# Fitting a helical minibinder to a MORN repeat protein

Aromatic rings favor burial, while charged groups need water or an opposite charge. This site on the target, a bacterial MORN repeat variant, sets the two side by side, and a 93-residue helical minibinder has to accommodate both.

Target sequence: MGKTCAEVPTPKSTPVKPTELIDGVTIKYHADGQSIWSRGRIIDGEPDGYWEWYRKDGTLKRSGHFNRGESVGEWITYDRDGQPYKRSQKANAAPDTLHKK

Starting binder: GEEEIRQLLLTIKADLQDFAFVAEDLEEDLRAGRPEDEDVDVINEIIAELERIIRALRRVGRSPEMERTAIRLLRRFRRLKRRYRAALARMAQ

Computed backbone of the complex, before any changes:
Amino acid sequence: MGKTCAEVPTPKSTPVKPTELIDGVTIKYHADGQSIWSRGRIIDGEPDGYWEWYRKDGTLKRSGHFNRGESVGEWITYDRDGQPYKRSQKANAAPDTLHKK
Amino acid sequence: GEEEIRQLLLTIKADLQDFAFVAEDLEEDLRAGRPEDEDVDVINEIIAELERIIRALRRVGRSPEMERTAIRLLRRFRRLKRRYRAALARMAQ
């Protein structure tokens, strides 16, 4: 018998934040297994492009962009009414041209 | 199987990067004097997920560098929890 970890038991069991891949978009859920925690693309284990994070009540909490795992550009935090209330500039000004893809 | 392990490790890598950015935001908010009770709930969710990640990484046994990163993040979030609770208690005075 070659392997001590013949199978990792577990992100597939529902009590962990389940993750789905839908049309190239990775969707991760809050601990309740039903409310979206985040969504966005992952390339080679690195977030890439536009990403959104959500509160348990379904409202958008945060949005921003990655370039190959590095946060870039403007990141926005929203209140529960959907109004931006905080803006952070990450890394030096990533060009928006990366977002067209 | 092998593909399931690969997908797990990719998901963990992305989660650790996300948690590092969350820690920076929480530290900025704490320095700005704006901790909120809901932030403690977020910290607790992340601590629980980091504990699960560390167990999964140890079981797989293939990524000691990611395991060390997850342990450092867990310590960082546990420290953040204490600082948030202290700051919120001070604001209630």

Every structure and every change in binding described here is computed, not measured. Each mutant is built on the best design so far and compared with it. Substitutions are always in the binder.

## 1. p.Glu45Met

Q: Glu45, in helix 2, forms salt bridges with target Lys17 and Lys56 and a hydrogen bond with His30. What does methionine do here?

A: The mutant ranks about level with the start. Met45 lies against target His30 and Trp37, while binder Asp18 loses its hydrogen bond to that tryptophan. New nonpolar contact may offset the lost polar bonds.

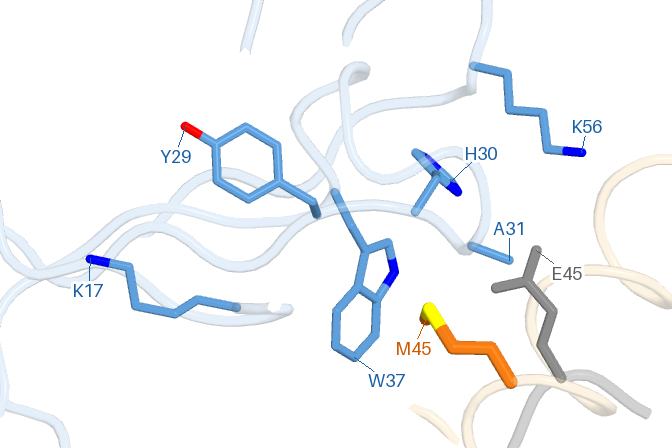
p.Glu45Met, with the old side chain gray, the new one orange, and target residues including Lys17, His30, Trp37 and Lys56 blue. Each close-up shows one of several predicted models, with close polar atoms joined by dashes; some don't hold up in repeat predictions, and the text doesn't count them.

## 2. p.Glu28Asp

Q: Glu28, in helix 1, pairs with target Lys86. Does shortening the acid matter?

A: Predicted binding is essentially unchanged. Asp28 bridges to target Lys86 and Arg62, suggesting that either length can reach this basic patch.

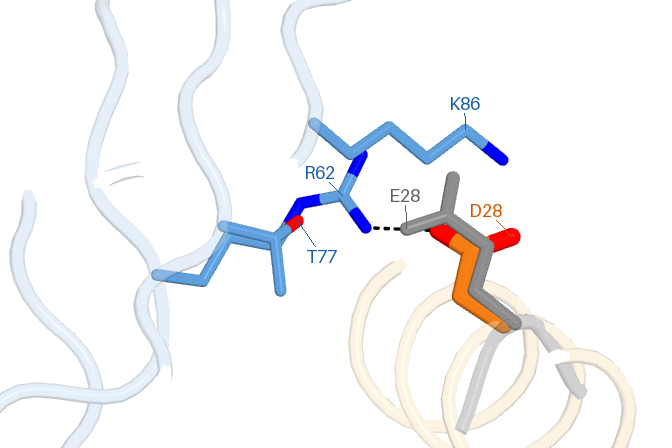
p.Glu28Asp near target Arg62 and Lys86, with the old binder overlaid on the new pose.

## 3. p.Asp29Gln

Q: Neighboring Asp29 also pairs with target Lys86. What happens without its charge?

A: The ranking hardly moves. Gln29 loses the salt bridge and only grazes target Lys61 and Tyr85, so that bridge appears dispensable.

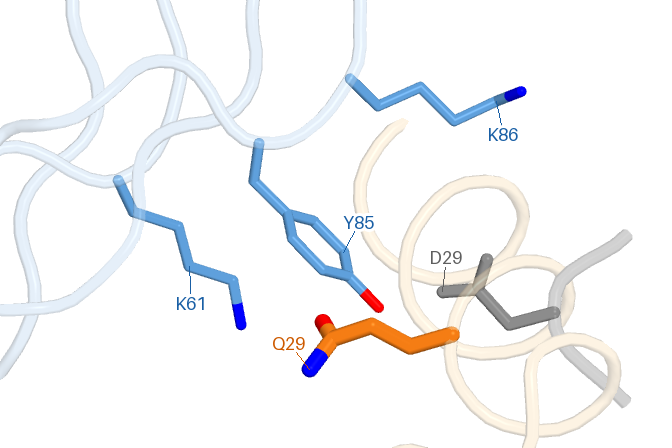
p.Asp29Gln with target Lys61, Tyr85 and Lys86.

## 4. p.Arg52Ala

Q: Arg52, in helix 2, rests against target Val16. How does trimming it to alanine fare?

A: It ranks about the same. Ala52 just brushes target Pro15, so the long arginine probably contributes little here.

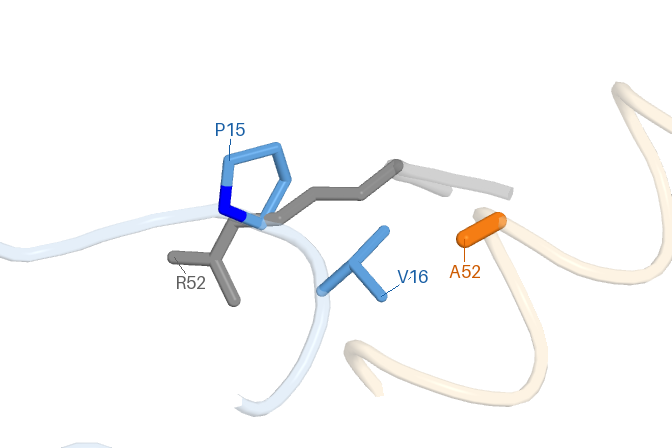
p.Arg52Ala beside target Pro15 and Val16.

## 5. p.Asp29Tyr

Q: What if Asp29 trades its salt bridge with target Lys86 for an aromatic ring?

A: Predicted binding holds steady. Tyr29 meets target Tyr85, and the binder shifts position. Together with the glutamine mutant, this suggests a permissive position.

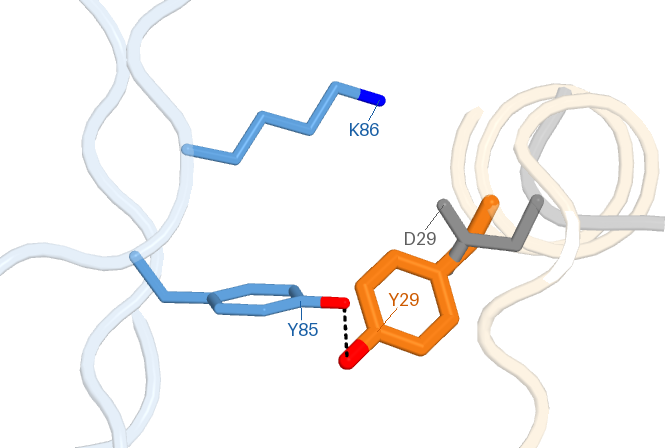
p.Asp29Tyr with target Tyr85 and Lys86.

## 6. p.Phe19Gly

Q: Phe19, in helix 1, leans on target Trp37. What follows from removing its side chain?

A: The mutant ranks higher and becomes the best design so far. Gly19 has no lasting contact with the target. Elsewhere, binder Asp15, Asp25 and Glu38 settle against target Val16, Arg62 and Arg55, respectively, while binder Glu45 loses its bridge to target Lys17. Glycine usually destabilizes helices, so the gain may come from removing a ring that hinders the overall fit.

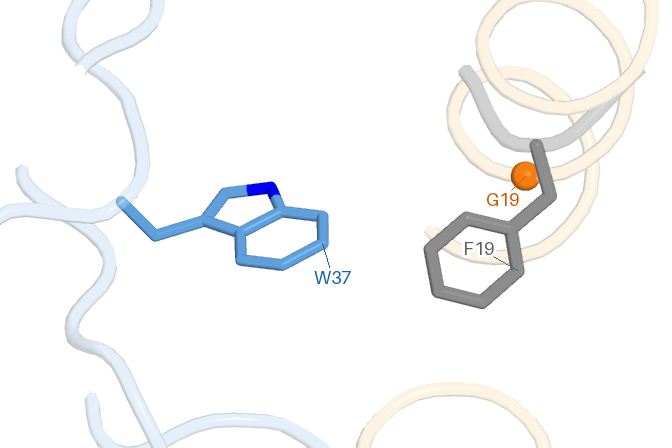
p.Phe19Gly opposite target Trp37.

## 7. p.Glu45Gln

Q: Glu45 now hydrogen-bonds to target His30 and touches Ala31. How does a neutral amide of similar size compare?

A: It is predicted to impair binding. No reliable bound arrangement emerges, so the new contacts are unknown. Glutamine may forfeit attraction to nearby target lysines without offering methionine's nonpolar compensation, although methionine is tested on a different background.

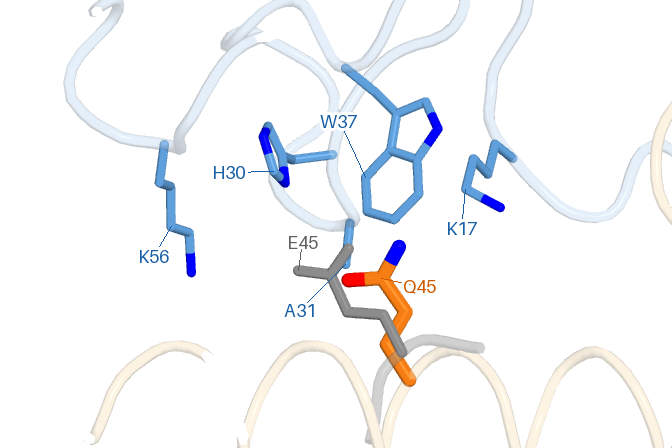
p.Glu45Gln near target Lys17, His30, Ala31 and Lys56.

## 8. p.Arg52Glu

Q: Arg52 now lies against target Pro15. What does reversing its charge do?

A: The mutant ranks lower. Glu52 still touches target Pro15, so the contacts do not explain the drop. Since alanine is tolerated in the starting design, the added acid is a likelier cause than the missing arginine.

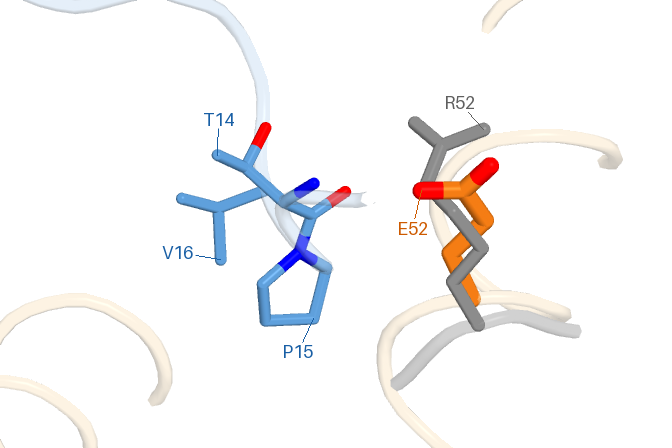
p.Arg52Glu with target Thr14, Pro15 and Val16.

## 9. p.Glu45Lys

Q: How does a positive charge fare in place of Glu45, which contacts target His30 and Ala31?

A: This mutant ranks far lower. Its placement on the target is uncertain. Repulsion from target Lys17 and Lys56 would plausibly make lysine costlier than either uncharged replacement.

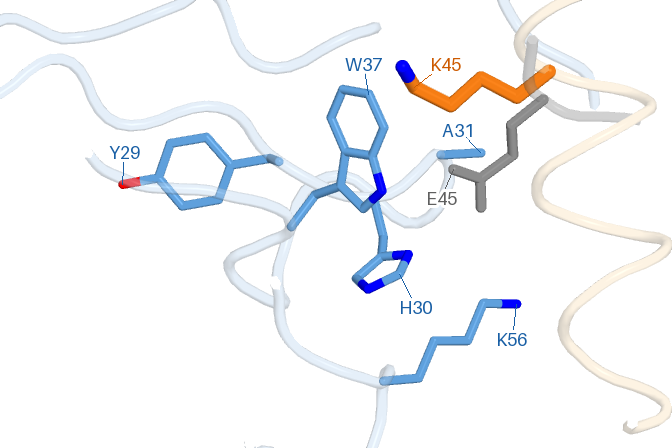
p.Glu45Lys near target His30, Ala31 and Lys56.

## 10. p.Glu49Pro

Q: Glu49, in helix 2, touches target Val16 and engages both the charge and the backbone of Lys17. What does proline do?

A: The substitution is predicted to impair binding. The modelled complex is too uncertain to assign contacts, but proline cannot form the salt bridge and probably distorts the helix.

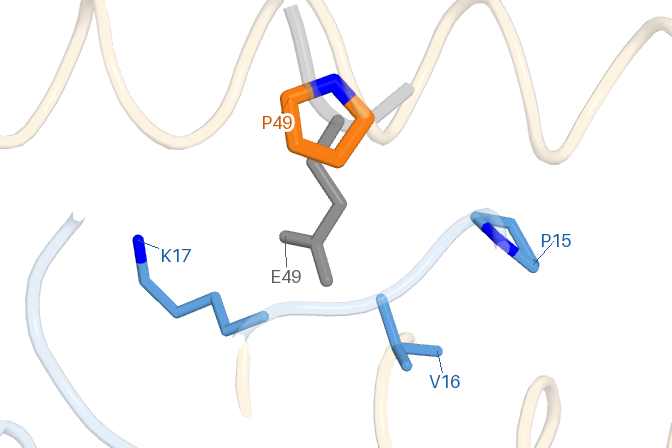
p.Glu49Pro beside target Pro15, Val16 and Lys17.

## 11. p.Gln17Arg

Q: Gln17, in helix 1, sits against target Pro47. How does a longer, positive side chain compare?

A: It ranks lower. Arg17 only skims target Gly45, Glu46 and Pro47, apparently giving up close packing without gaining a salt bridge.

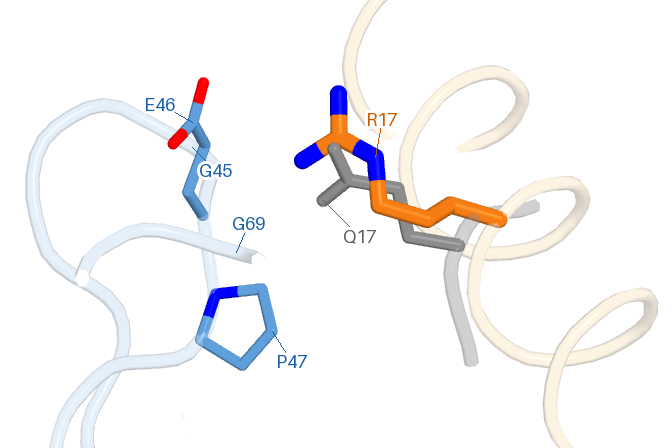
p.Gln17Arg with target Gly45, Glu46 and Pro47.

## 12. p.Ala14Gln

Q: Ala14, in helix 1, nestles against target Ile42 and Gly45, sharing a backbone hydrogen bond with the latter. What does glutamine change?

A: The ranking stays about level. Gln14 keeps contact with target Ile42 but loses Gly45. Its flexible, polar side chain may find room toward the solvent.

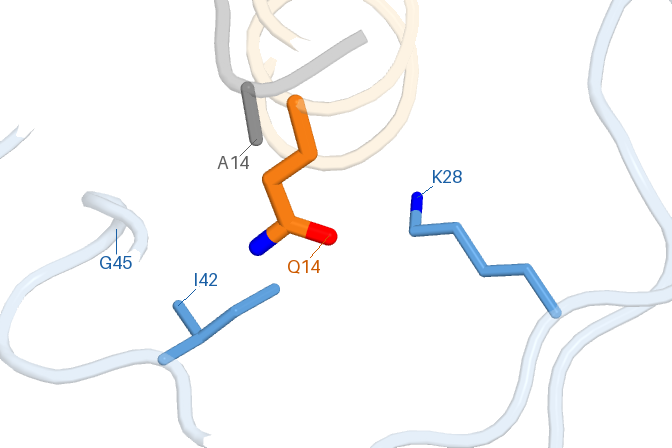
p.Ala14Gln near target Lys28, Ile42 and Gly45.

## 13. p.Asp15His

Q: Asp15, in helix 1, pairs with target Lys28 and touches Val16. What is the effect of histidine?

A: Histidine is predicted to impair binding. The binder cannot be placed reliably, but a bulkier, mostly neutral ring would presumably lose the salt bridge.

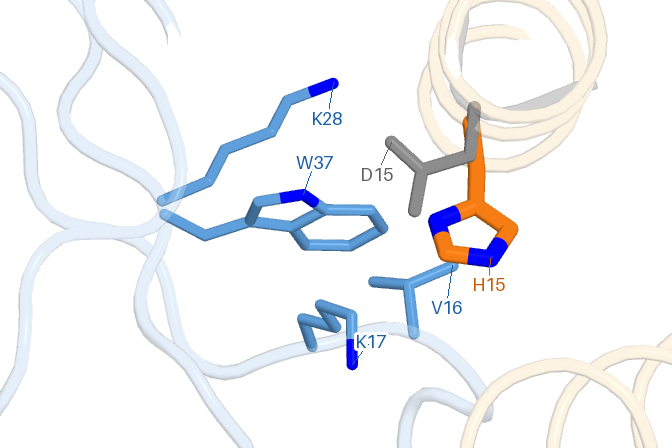
p.Asp15His with target Val16, Lys28 and Trp37.

## 14. p.Gln17Tyr

Q: Gln17 contacts target Pro47. What happens with an aromatic ring there?

A: The mutant ranks higher, and Tyr17 is carried forward alongside Gly19. It keeps target Pro47 and adds Glu46, Gly69, Pro95 and Leu98. Flat rings pack well against proline, which may be why tyrosine suits this loop better than arginine does.

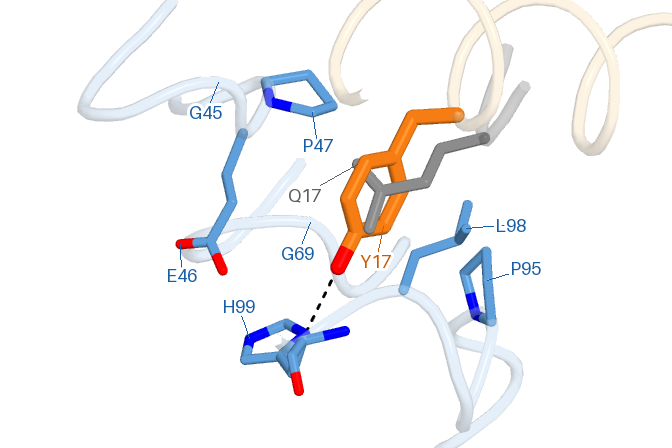
p.Gln17Tyr among target Glu46, Pro47, Gly69, Pro95 and Leu98.

## 15. p.Ala14Leu

Q: Ala14 still touches target Ile42 and bonds to the backbone of Gly45. How does a larger hydrophobic residue fare?

A: It ranks far lower. Leu14 touches both residues, but the backbone bond disappears and the binder shifts, loosening the packing of its Lys13 and Leu10 against this loop. Glutamine loses that bond without penalty, so leucine's branched bulk is the likelier problem.

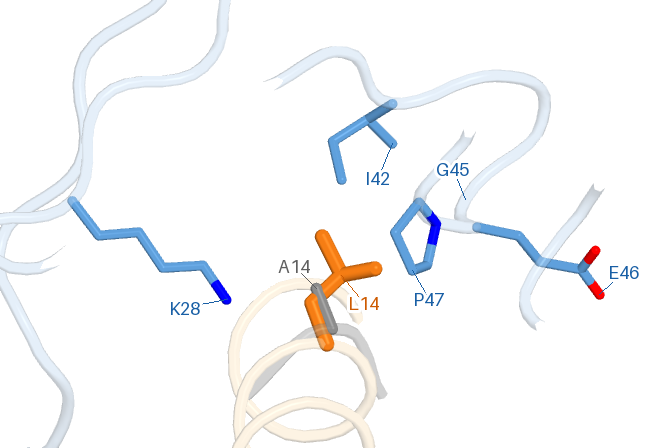
p.Ala14Leu near target Ile42, Gly45 and Glu46.

## 16. p.Ala32Asp

Q: Ala32, late in helix 1, makes no persistent target contact. What does an acid do here?

A: It is predicted to improve binding and joins the best design so far. Asp32 forms a salt bridge with target Lys86, probably extending the charge match along this basic edge.

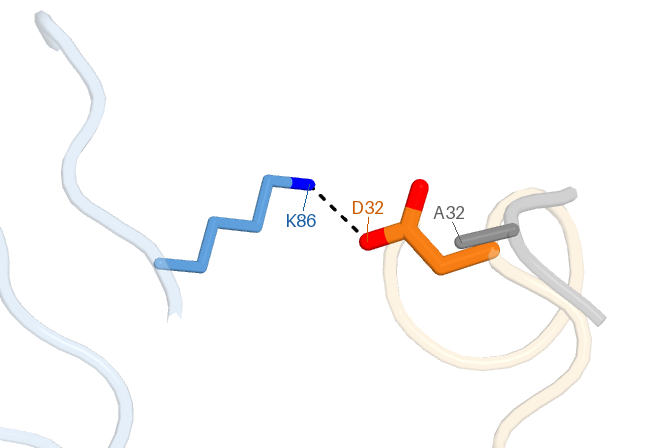
p.Ala32Asp with target Lys86.

## 17. p.Asp18Leu

Q: Asp18, in helix 1, bridges to target Lys28 and hydrogen-bonds to Trp37 and Trp53. What happens when leucine takes its place?

A: The mutant ranks far higher, and the substitution is kept. Leu18 sits among target Lys28, Pro47, Trp51, Trp53 and Phe66, and binder Val22 gains contact with target Trp53. Binder Glu45 and Glu49 lose some polar bonds. Stripping water from a carboxylate in this aromatic patch probably costs more than its bonds repay, whereas burying leucine is favorable.

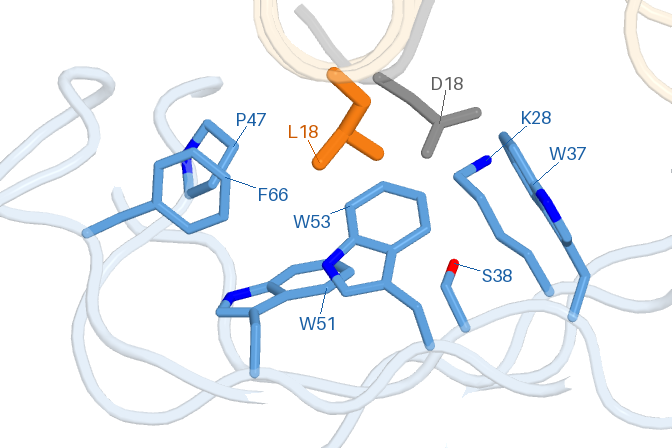
p.Asp18Leu among target Lys28, Trp37, Pro47, Trp51, Trp53 and Phe66.

## 18. p.Leu10Phe

Q: Leu10, in helix 1, rests on target Asp44 and Gly45. Does a ring make a difference?

A: Predicted binding is much the same, so leucine stays. Phe10 touches the same residues, suggesting that this loop offers a larger side chain little extra.

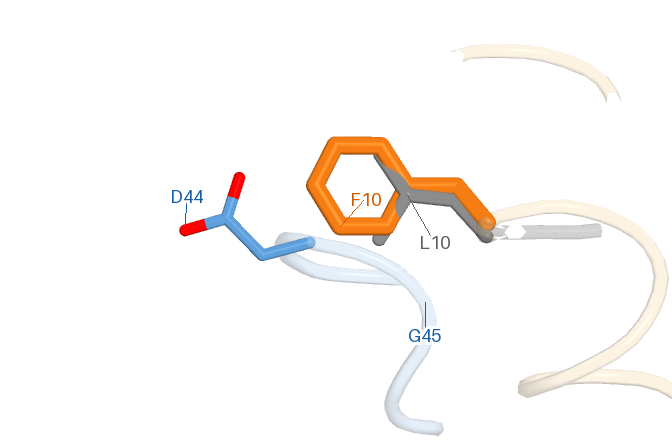
p.Leu10Phe beside target Asp44 and Gly45.

## What this target wants

The overall best design is p.Gln17Tyr + p.Asp18Leu + p.Phe19Gly + p.Ala32Asp. It ranks far higher than the start, and its interface is predicted with confidence.

Final binder: GEEEIRQLLLTIKADLYLGAFVAEDLEEDLRDGRPEDEDVDVINEIIAELERIIRALRRVGRSPEMERTAIRLLRRFRRLKRRYRAALARMAQ

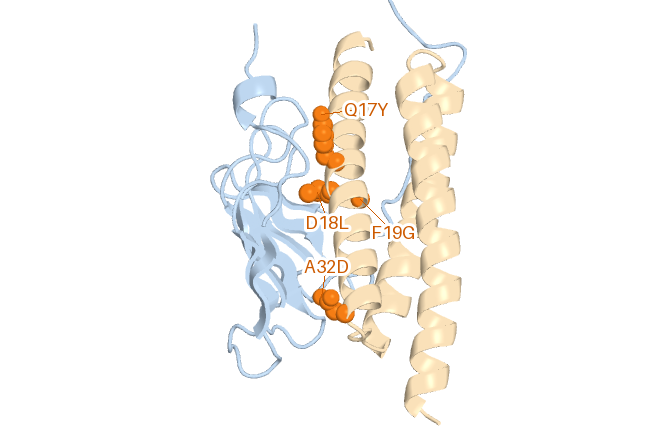
The final complex, with the target pale blue, the binder pale orange and side chains that differ from the start as orange spheres.

The predictions favor a hydrophobic center on binder helix 1: leucine at 18 against target Trp51, Trp53 and Phe66, and tyrosine at 17 against target Pro47. Binder Phe21 and Val22 extend this surface, though neither is varied. Nearby, glycine outranks phenylalanine at 19, and alanine at 14 fits closely against the target loop.

Around that center, the predictions favor acids facing the target's lysines: binder Asp15 with Lys28, Asp32 with Lys86, and Glu45 and Glu49 near Lys17. Binder positions 10, 28 and 29 tolerate the alternatives tried.

The predictions argue most strongly against aspartate at 18, leucine at 14 and lysine at 45. They also disfavor histidine at 15, arginine at 17, glutamine at 45, proline at 49 and glutamate at 52.